Side-chain substitutions in a nanobody against a calcineurin-like phosphoesterase

The target is a calcineurin-like phosphoesterase domain-containing protein from a Chloroflexota bacterium, possibly a single domain of it: MHKTLVVGDIHGCYAEFQDLLDRAALGAGDRIVAVGDIVDRGPESPRVLEFFRERPNAATIMGNHERKHVRAFRGAIPPAPSQVIARAQIGDIDYPGAVEWMAGLPRALDLPDALIVHGFWEPGVALEDQRDVVLIGTMTGETYIEDNYPRPWWANYDGDKPLIVGHHNYTKTDAPLIYADRVYGIDTGCVYGGALTGLILPDFRIVSVPSRGDHWAALKAQSIRSGLIDPE

The starting binder is a nanobody (VHH): QVQLVESGGGLVQPGGRLRLSCAASGFFFEVIDMQWYRQSPGTERELVAAITGVKGKIDYGDSVKGRFTISRDNAKTTVYLEMNSLKPEDTATYYCSARYFDLEYWGRGTQVTVSS

In silico complex, binder last:
């Protein structure tokens, strides 16, 4: 019986991700899956990206930040400061391949013990018919859910399995959102100085490590000083 | 460690059927694309069938369309090849492969011989 560690929004926080792996004490044959948003804002997006690209026992779904890289590279939107910085970290030679890899990511993972989605869920809709913008958690998807369904959205979840999501730190603390045994929101704001939270399946055991600091504030300030991005 | 193990090969008469299995371990199987290739002595490996991980999209080589069926069982981390209406030209070593983007893995193969 193999364990699966589900990891909240890493956002380039490679050191904390390694701390979490150490705390989870995974063995041979265990699996790792991220809820998306593995890149942007943090100091080491390339190292996190490499981890998931090169390990056959590790996977991630697409978060809204991976989608933004794809759309910006294809000319559909201008890159935000966090994408400009992450592109510079990855480098021009490697970036097109990294974007193609991100473009191929699944929008959800239906595992034996849980369904993994980055953003939101539309009740009354089968997984295969869910809107990509809802699953990924784009601004359009968030607005659609908020306009059409009672709040909070997780109270409407009607799937057969527990749902695990990232995208927002719903508790605004270092603790994950736990809505009964139905919905787990495991973004705990690591890149902003909170915590990196994991959930070990099949037992749904919470594991977490503290963030090492407000990485986004530091990286943004450094990038403004270097001229890579403009002041707000 | 990753591993792919084929089974189900053997000797069968023309018109017969076989079911090949490929058990995968060490993979996040739900996201891995799986393929069957075959190779006869003196030839290059040819694609027989493929099935993607996430969407389950299926593709077949022209010479096996309508006769072979690929499927996967994510709970058992296994991919299958149902081979019907077998012909002598289907005689080959059949290899299972797993692909995750640029990463590619191969099994050791299983022999299928179609002969009267």
């Amino acid at each position: 019986m193999h364990k699966t560690l589900v990891v909240g929004d890493i956002h380039g926080c490679y050191a904390e991700f390694q701390d979490l792996l150490d705390r989870a004490a995974l063995g041979a044959g265990d699996r790792i899956v991220a809820v998306g948003d593995i890149v942007d804002r943090g100091p080491e997006s390339p190292r996190v990206l490499e981890f998931f690209r090169e390990r056959p026992n590790a996977a991630t779904i697409m978060g809204n930040h991976e989608r933004k890289h794809v759309r910006a590279f294809r000319g559909a939107i201008p890159p935000a400061p966090s994408q400009v910085i992450a592109r510079a970290q990855i480098g021009d030679i490697d970036y097109p391949g990294a974007v193609e890899w991100m473009a191929g990511l699944p929008r959800a993972l239906d595992l034996p013990d849980a369904l993994i989605v980055h953003g939101f869920w539309e009740p009354g809709v089968a997984l295969e018919d869910q809107r990509d913008v809802v699953l990924i958690g784009t601004m359009t998807g968030e607005t659609y859910i908020e306009d059409n369904y009672p709040r909070p959205w997780w109270a409407n979840y009607d799937g057969d399995k527990p749902l695990i999501v990232g995208h927002h730190n719903y508790t605004k603390t270092d603790a994950p959102l736990i809505y009964a045994d139905r919905v787990y929101g495991i973004d705990t704001g690591c890149v902003y100085g909170g915590a990196l939270t994991g959930l070990i399946l099949p037992d749904f055991r919470i594991v977490s490590v503290p963030s090492r600091g407000d990485h986004w504030a530091a990286l943004k300030a450094q990038s403004i000083r270097s001229g890579l991005i403009d002041p707000e | 460690q990753v591993q792919l193990v084929e089974s189900g090969g053997g000797l069968v008469q023309p018109g017969g059927r076989l079911r090949l299995s490929c058990a995968a371990s060490g993979f996040f199987f739900e996201v891995i694309d799986m393929q069957w290739y075959r190779q006869s002595p003196g030839t290059e490996r040819e694609l027989v069938a493929a099935i993607t991980g996430v969407k389950g999209k299926i593709d077949y080589g022209d010479s096996v369309k309508g006769r072979f069926t690929i499927s996967r069982d994510n709970a058992k981390t296994t991919v299958y090849l149902e081979m019907n209406s077998l012909k002598p030209e289907d005689t080959a070593t059949y290899y299972c492969s797993a692909r995750y983007f640029d990463l590619e893995y191969w099994g050791r193969g299983t022999q299928v011989t179609v002969s009267s």

Residues are numbered sequentially along each chain, not by an antibody scheme. The site includes a target loop around P56, strand residues such as R31, V33, A59 and L111, and a helical patch at W101 and G104. The nanobody's CDR1 loop lies against the P56 loop and the strands, CDR2 touches target P106, and CDR3 reaches the helical patch and target E54. Structures and outcomes are computed, not measured: each comparison reflects how a predictive model rates the variant's interface. Every step alters the baseline, the best design so far.

The first step, F28->I in CDR1, ranks far lower than the starting design. The phenylalanine rests among target R31, I32, V33, N57, A58, A59 and L111, and its backbone hydrogen-bonds to that of P56. With isoleucine, the model cannot place the nanobody reliably. The smaller, branched side chain probably fails to fill this largely hydrophobic site, and F28 stays.

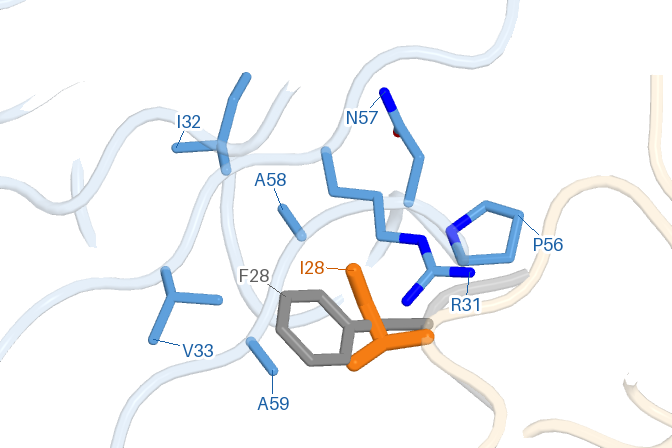
Binder F28->I, with the old side chain in gray, the new one in orange, and target R31, I32, V33, P56, N57, A58 and A59 in blue. Dashes in these pictures mark polar contacts in a single prediction; some don't hold up in repeat predictions, and the text doesn't count them.

In CDR2, T52->S outperforms the baseline in silico and is carried forward. Neither threonine nor serine makes a consistent contact with the target. The substitution removes a methyl group and keeps the hydroxyl, but the contacts do not explain the gain.

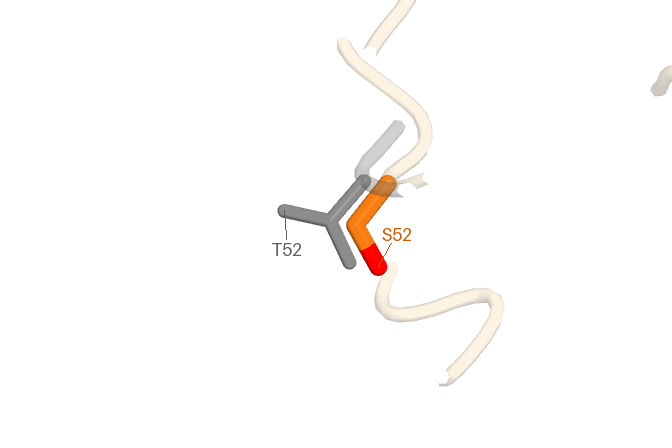
Binder T52->S, with no target residue near enough to draw.

With E30->D in CDR1, the design ranks far lower. Glutamate forms a salt bridge with target R31 and lies against L111, whereas the aspartate variant has no dependable predicted arrangement. Because the charge is unchanged, the likely problem is reach: aspartate is one methylene shorter. E30 is retained.

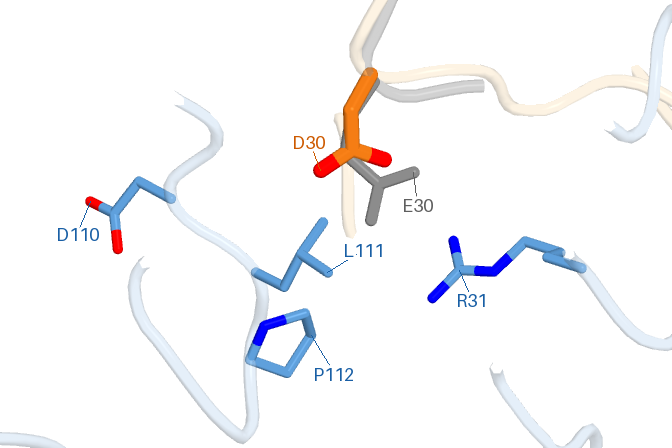
Binder E30->D beside target R31, D110, L111 and P112.

The substitution I32->F in the binder's CDR1 ranks higher and joins the baseline. Isoleucine has no lasting target contact, but phenylalanine reaches target P56. Binder L103 also gains contact with that proline, while binder F28 loses touch with target I32. Aromatic rings stack well against proline, which plausibly accounts for the improvement.

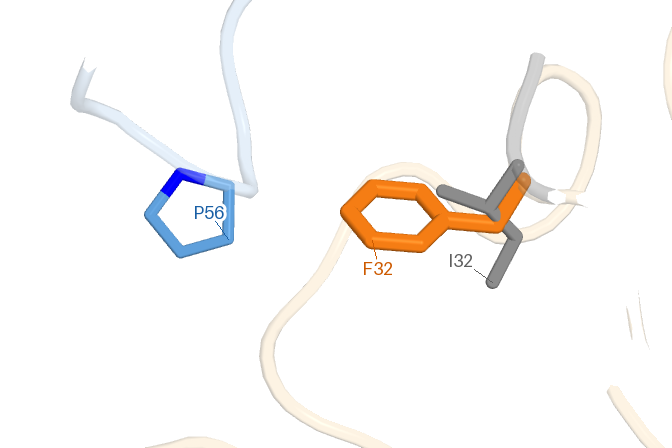
Binder I32->F beside target P56.

At the same position, F32->P underperforms by a wide margin in silico. The ring that meets target P56 is gone, and the model no longer settles on a binding orientation. Proline also restricts the backbone and lacks an amide hydrogen, so it may distort CDR1. The baseline keeps F32.

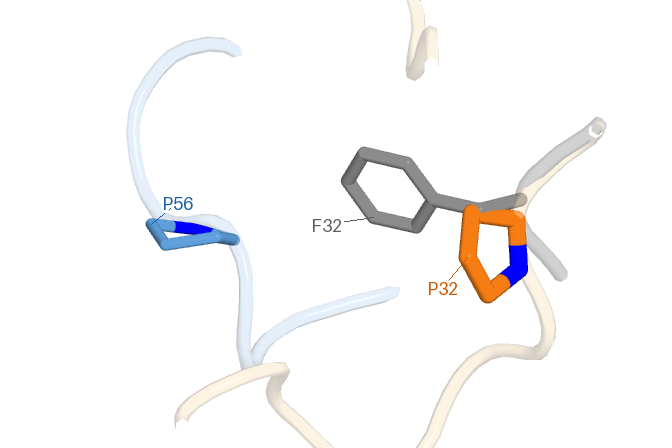
Binder F32->P, laid onto the earlier design's pose, with target P56.

In CDR3, Y100->P ranks far below the baseline and is discarded. The tyrosine only grazes target A58, A59 and T60, yet the variant yields no reliable complex. Such light contacts suggest that the cost lies in loop shape, although this step cannot separate losing tyrosine from introducing proline.

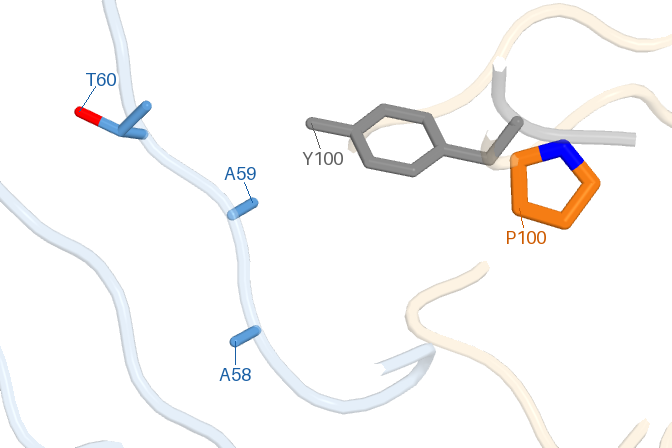
Binder Y100->P near target A58, A59 and T60.

Next, F101->L in CDR3 ranks about level with the baseline. Phenylalanine covers target W101, G104 and L105, and the smaller leucine keeps only W101 and G104. Elsewhere, binder Y100 settles against target A59 and binder D102 forms a salt bridge with target R53. These changes may offset one another, and F101 remains.

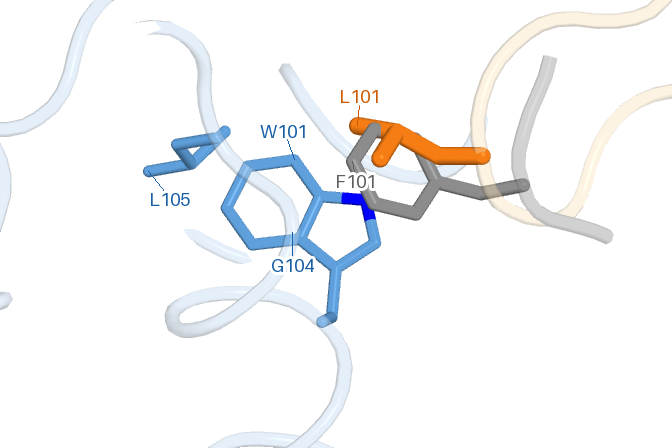
Binder F101->L with target W101, G104 and L105.

The CDR1 substitution G26->P underperforms in silico. Glycine brushes target P56, while proline brushes target G29 instead, and the salt bridge from binder D102 to target R53 appears again. These contacts say little about the decline; proline may restrict a backbone conformation that the loop needs. G26 is kept.

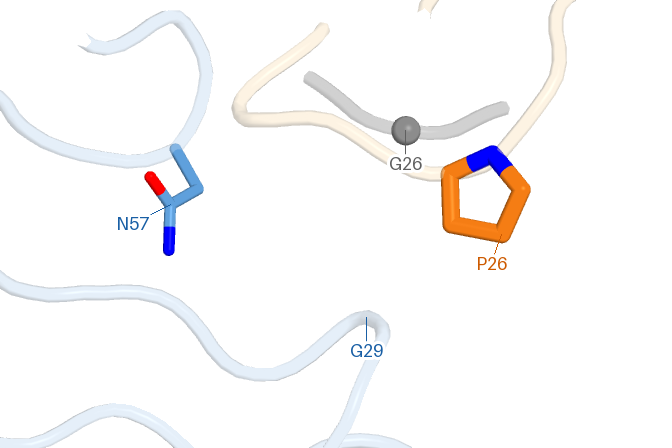
Binder G26->P near target G29 and N57.

With L103->F in CDR3, the design ranks higher and becomes the baseline. Leucine touches target E54 and P56, and phenylalanine adds the intervening R55. Binder F28 also regains target I32, while framework residue V2 loses its contact with P56. The broader, flat ring probably covers this stretch of the target more fully.

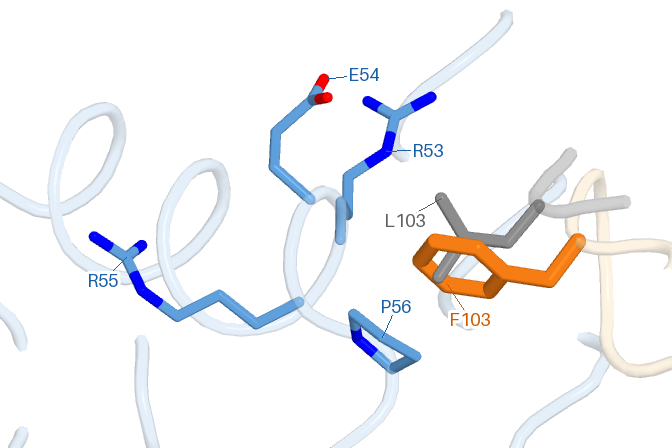
Binder L103->F alongside target R53, E54, R55 and P56.

Repeated on this baseline, F101->L ranks lower and is dropped. Leucine now keeps the contacts with target W101, G104 and L105, and binder Y100 and D102 again engage target A59 and R53, respectively. However, binder F32 loses target P56, which may be the cost. A substitution that is neutral in one background can thus be harmful in another.

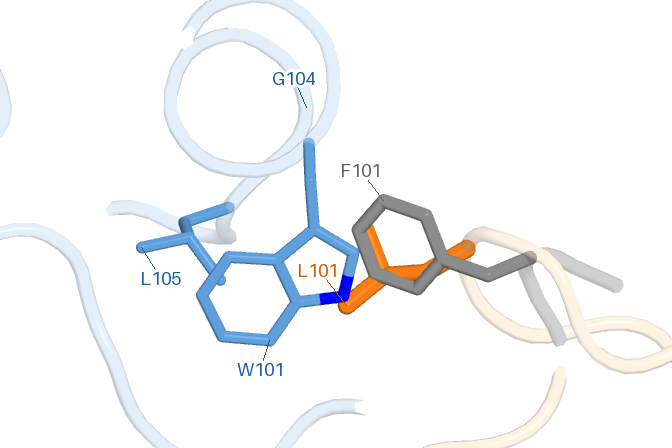
Binder F101->L in the F103 background, with target W101, G104 and L105.

Back in CDR1, G26->Y underperforms severely in silico. Glycine here lightly touches target P56 and N57, whereas the tyrosine variant cannot be positioned with confidence. Its large ring may be hard to accommodate at this edge of the site. The baseline is unchanged.

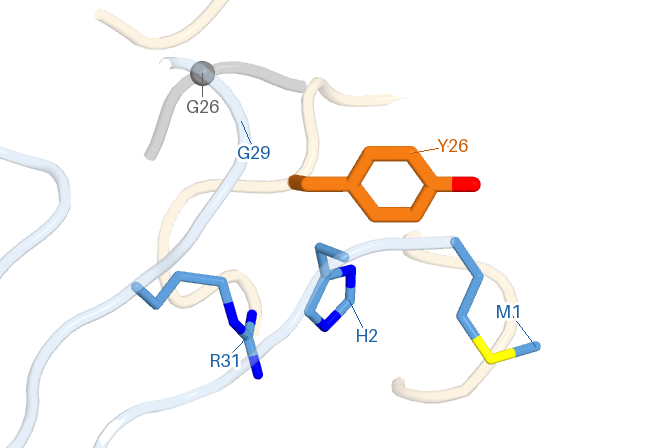
Binder G26->Y, laid onto the earlier design's pose, with target M1, H2, G29 and R31.

At that position again, G26->H ranks about the same as the baseline. In place of glycine's glancing contacts, histidine rests on target A28; binder V2 also meets target P56, and binder F28 meets target T4. The added contacts bring no clear benefit, so G26 stays. Glycine is evidently not essential, which suggests that proline and tyrosine suffer from their particular rigidity or size.

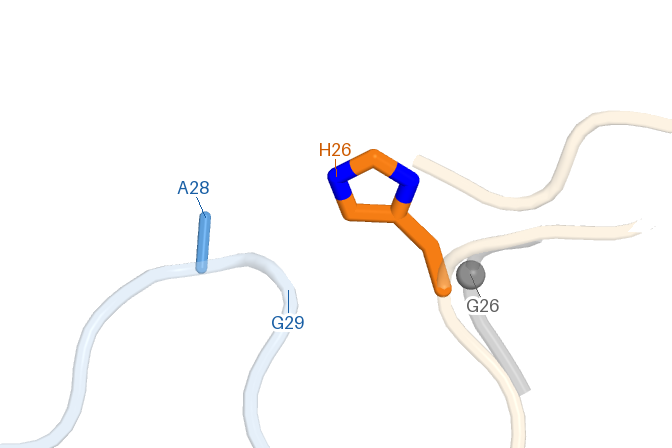
Binder G26->H beside target A28 and G29.

The substitution F32->W in CDR1 ranks lower. Both rings contact target P56, but with tryptophan, binder Y105 loses its own contact with that proline while binder V2 gains one. The larger indole may disturb the surrounding packing. Phenylalanine, the best fit among the residues tried here, is retained.

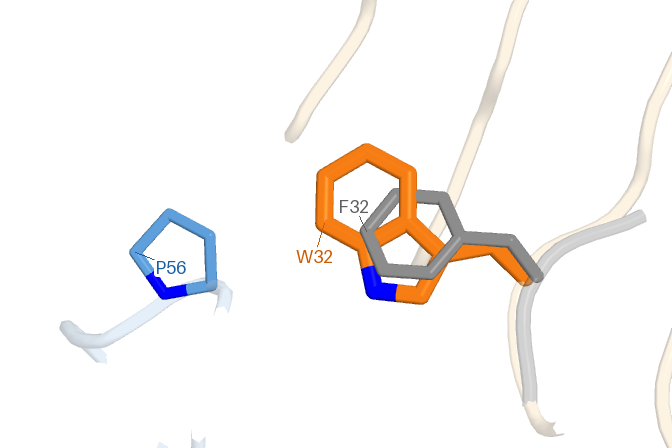
Binder F32->W next to target P56.

In CDR3, Y105->S underperforms the baseline in silico and is not adopted. Tyrosine lies against target P56, whereas serine makes no stable target contact. Binder V2 picks up a contact with P56, but apparently cannot make up for the missing ring.

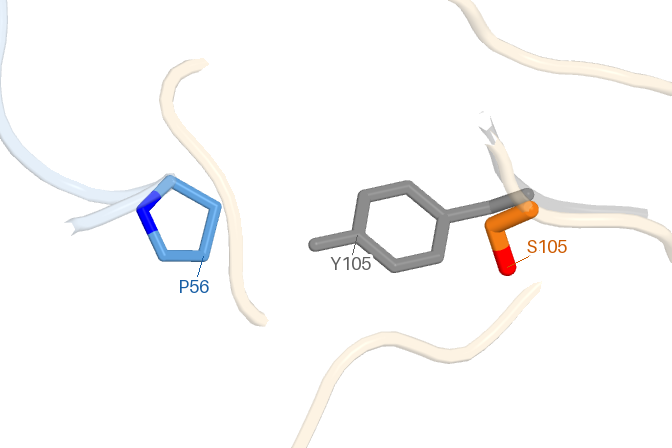
Binder Y105->S near target P56.

The best design combines T52->S, I32->F and L103->F. It ranks far higher than the starting nanobody, and its interface is predicted with confidence.

Its sequence is: QVQLVESGGGLVQPGGRLRLSCAASGFFFEVFDMQWYRQSPGTERELVAAISGVKGKIDYGDSVKGRFTISRDNAKTTVYLEMNSLKPEDTATYYCSARYFDFEYWGRGTQVTVSS

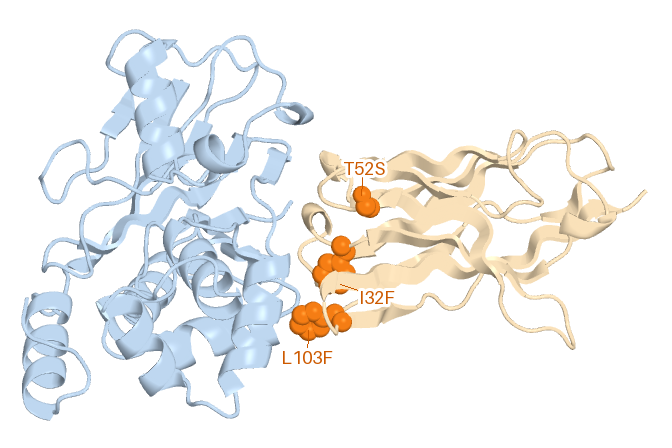
The whole final complex, with the target in pale blue, the binder in pale orange, and the substituted side chains S52, F32 and F103 as orange spheres.

Against this target, the predictions favor a binder anchored through CDR1, with phenylalanine at position 28 against the hydrophobic strand residues and glutamate at position 30, long enough to reach target R31. They also favor aromatic rings around target P56, supplied by binder F27, F32, F103 and Y105. Binder F101 suits the patch at target W101, where leucine at best ties. Serine is preferred to threonine at binder position 52, for reasons the contacts do not reveal.

The predictions disfavor the smaller side chains tried at binder positions 28, 30 and 105, proline at 26, 32 or 100, and the bulk of tyrosine at 26 or tryptophan at 32. Extra contacts alone are a poor guide, since no variant that gains the salt bridge to target R53 ranks higher. Predicted binding is best when the CDR1 anchor is intact and rings of the appropriate size surround target P56.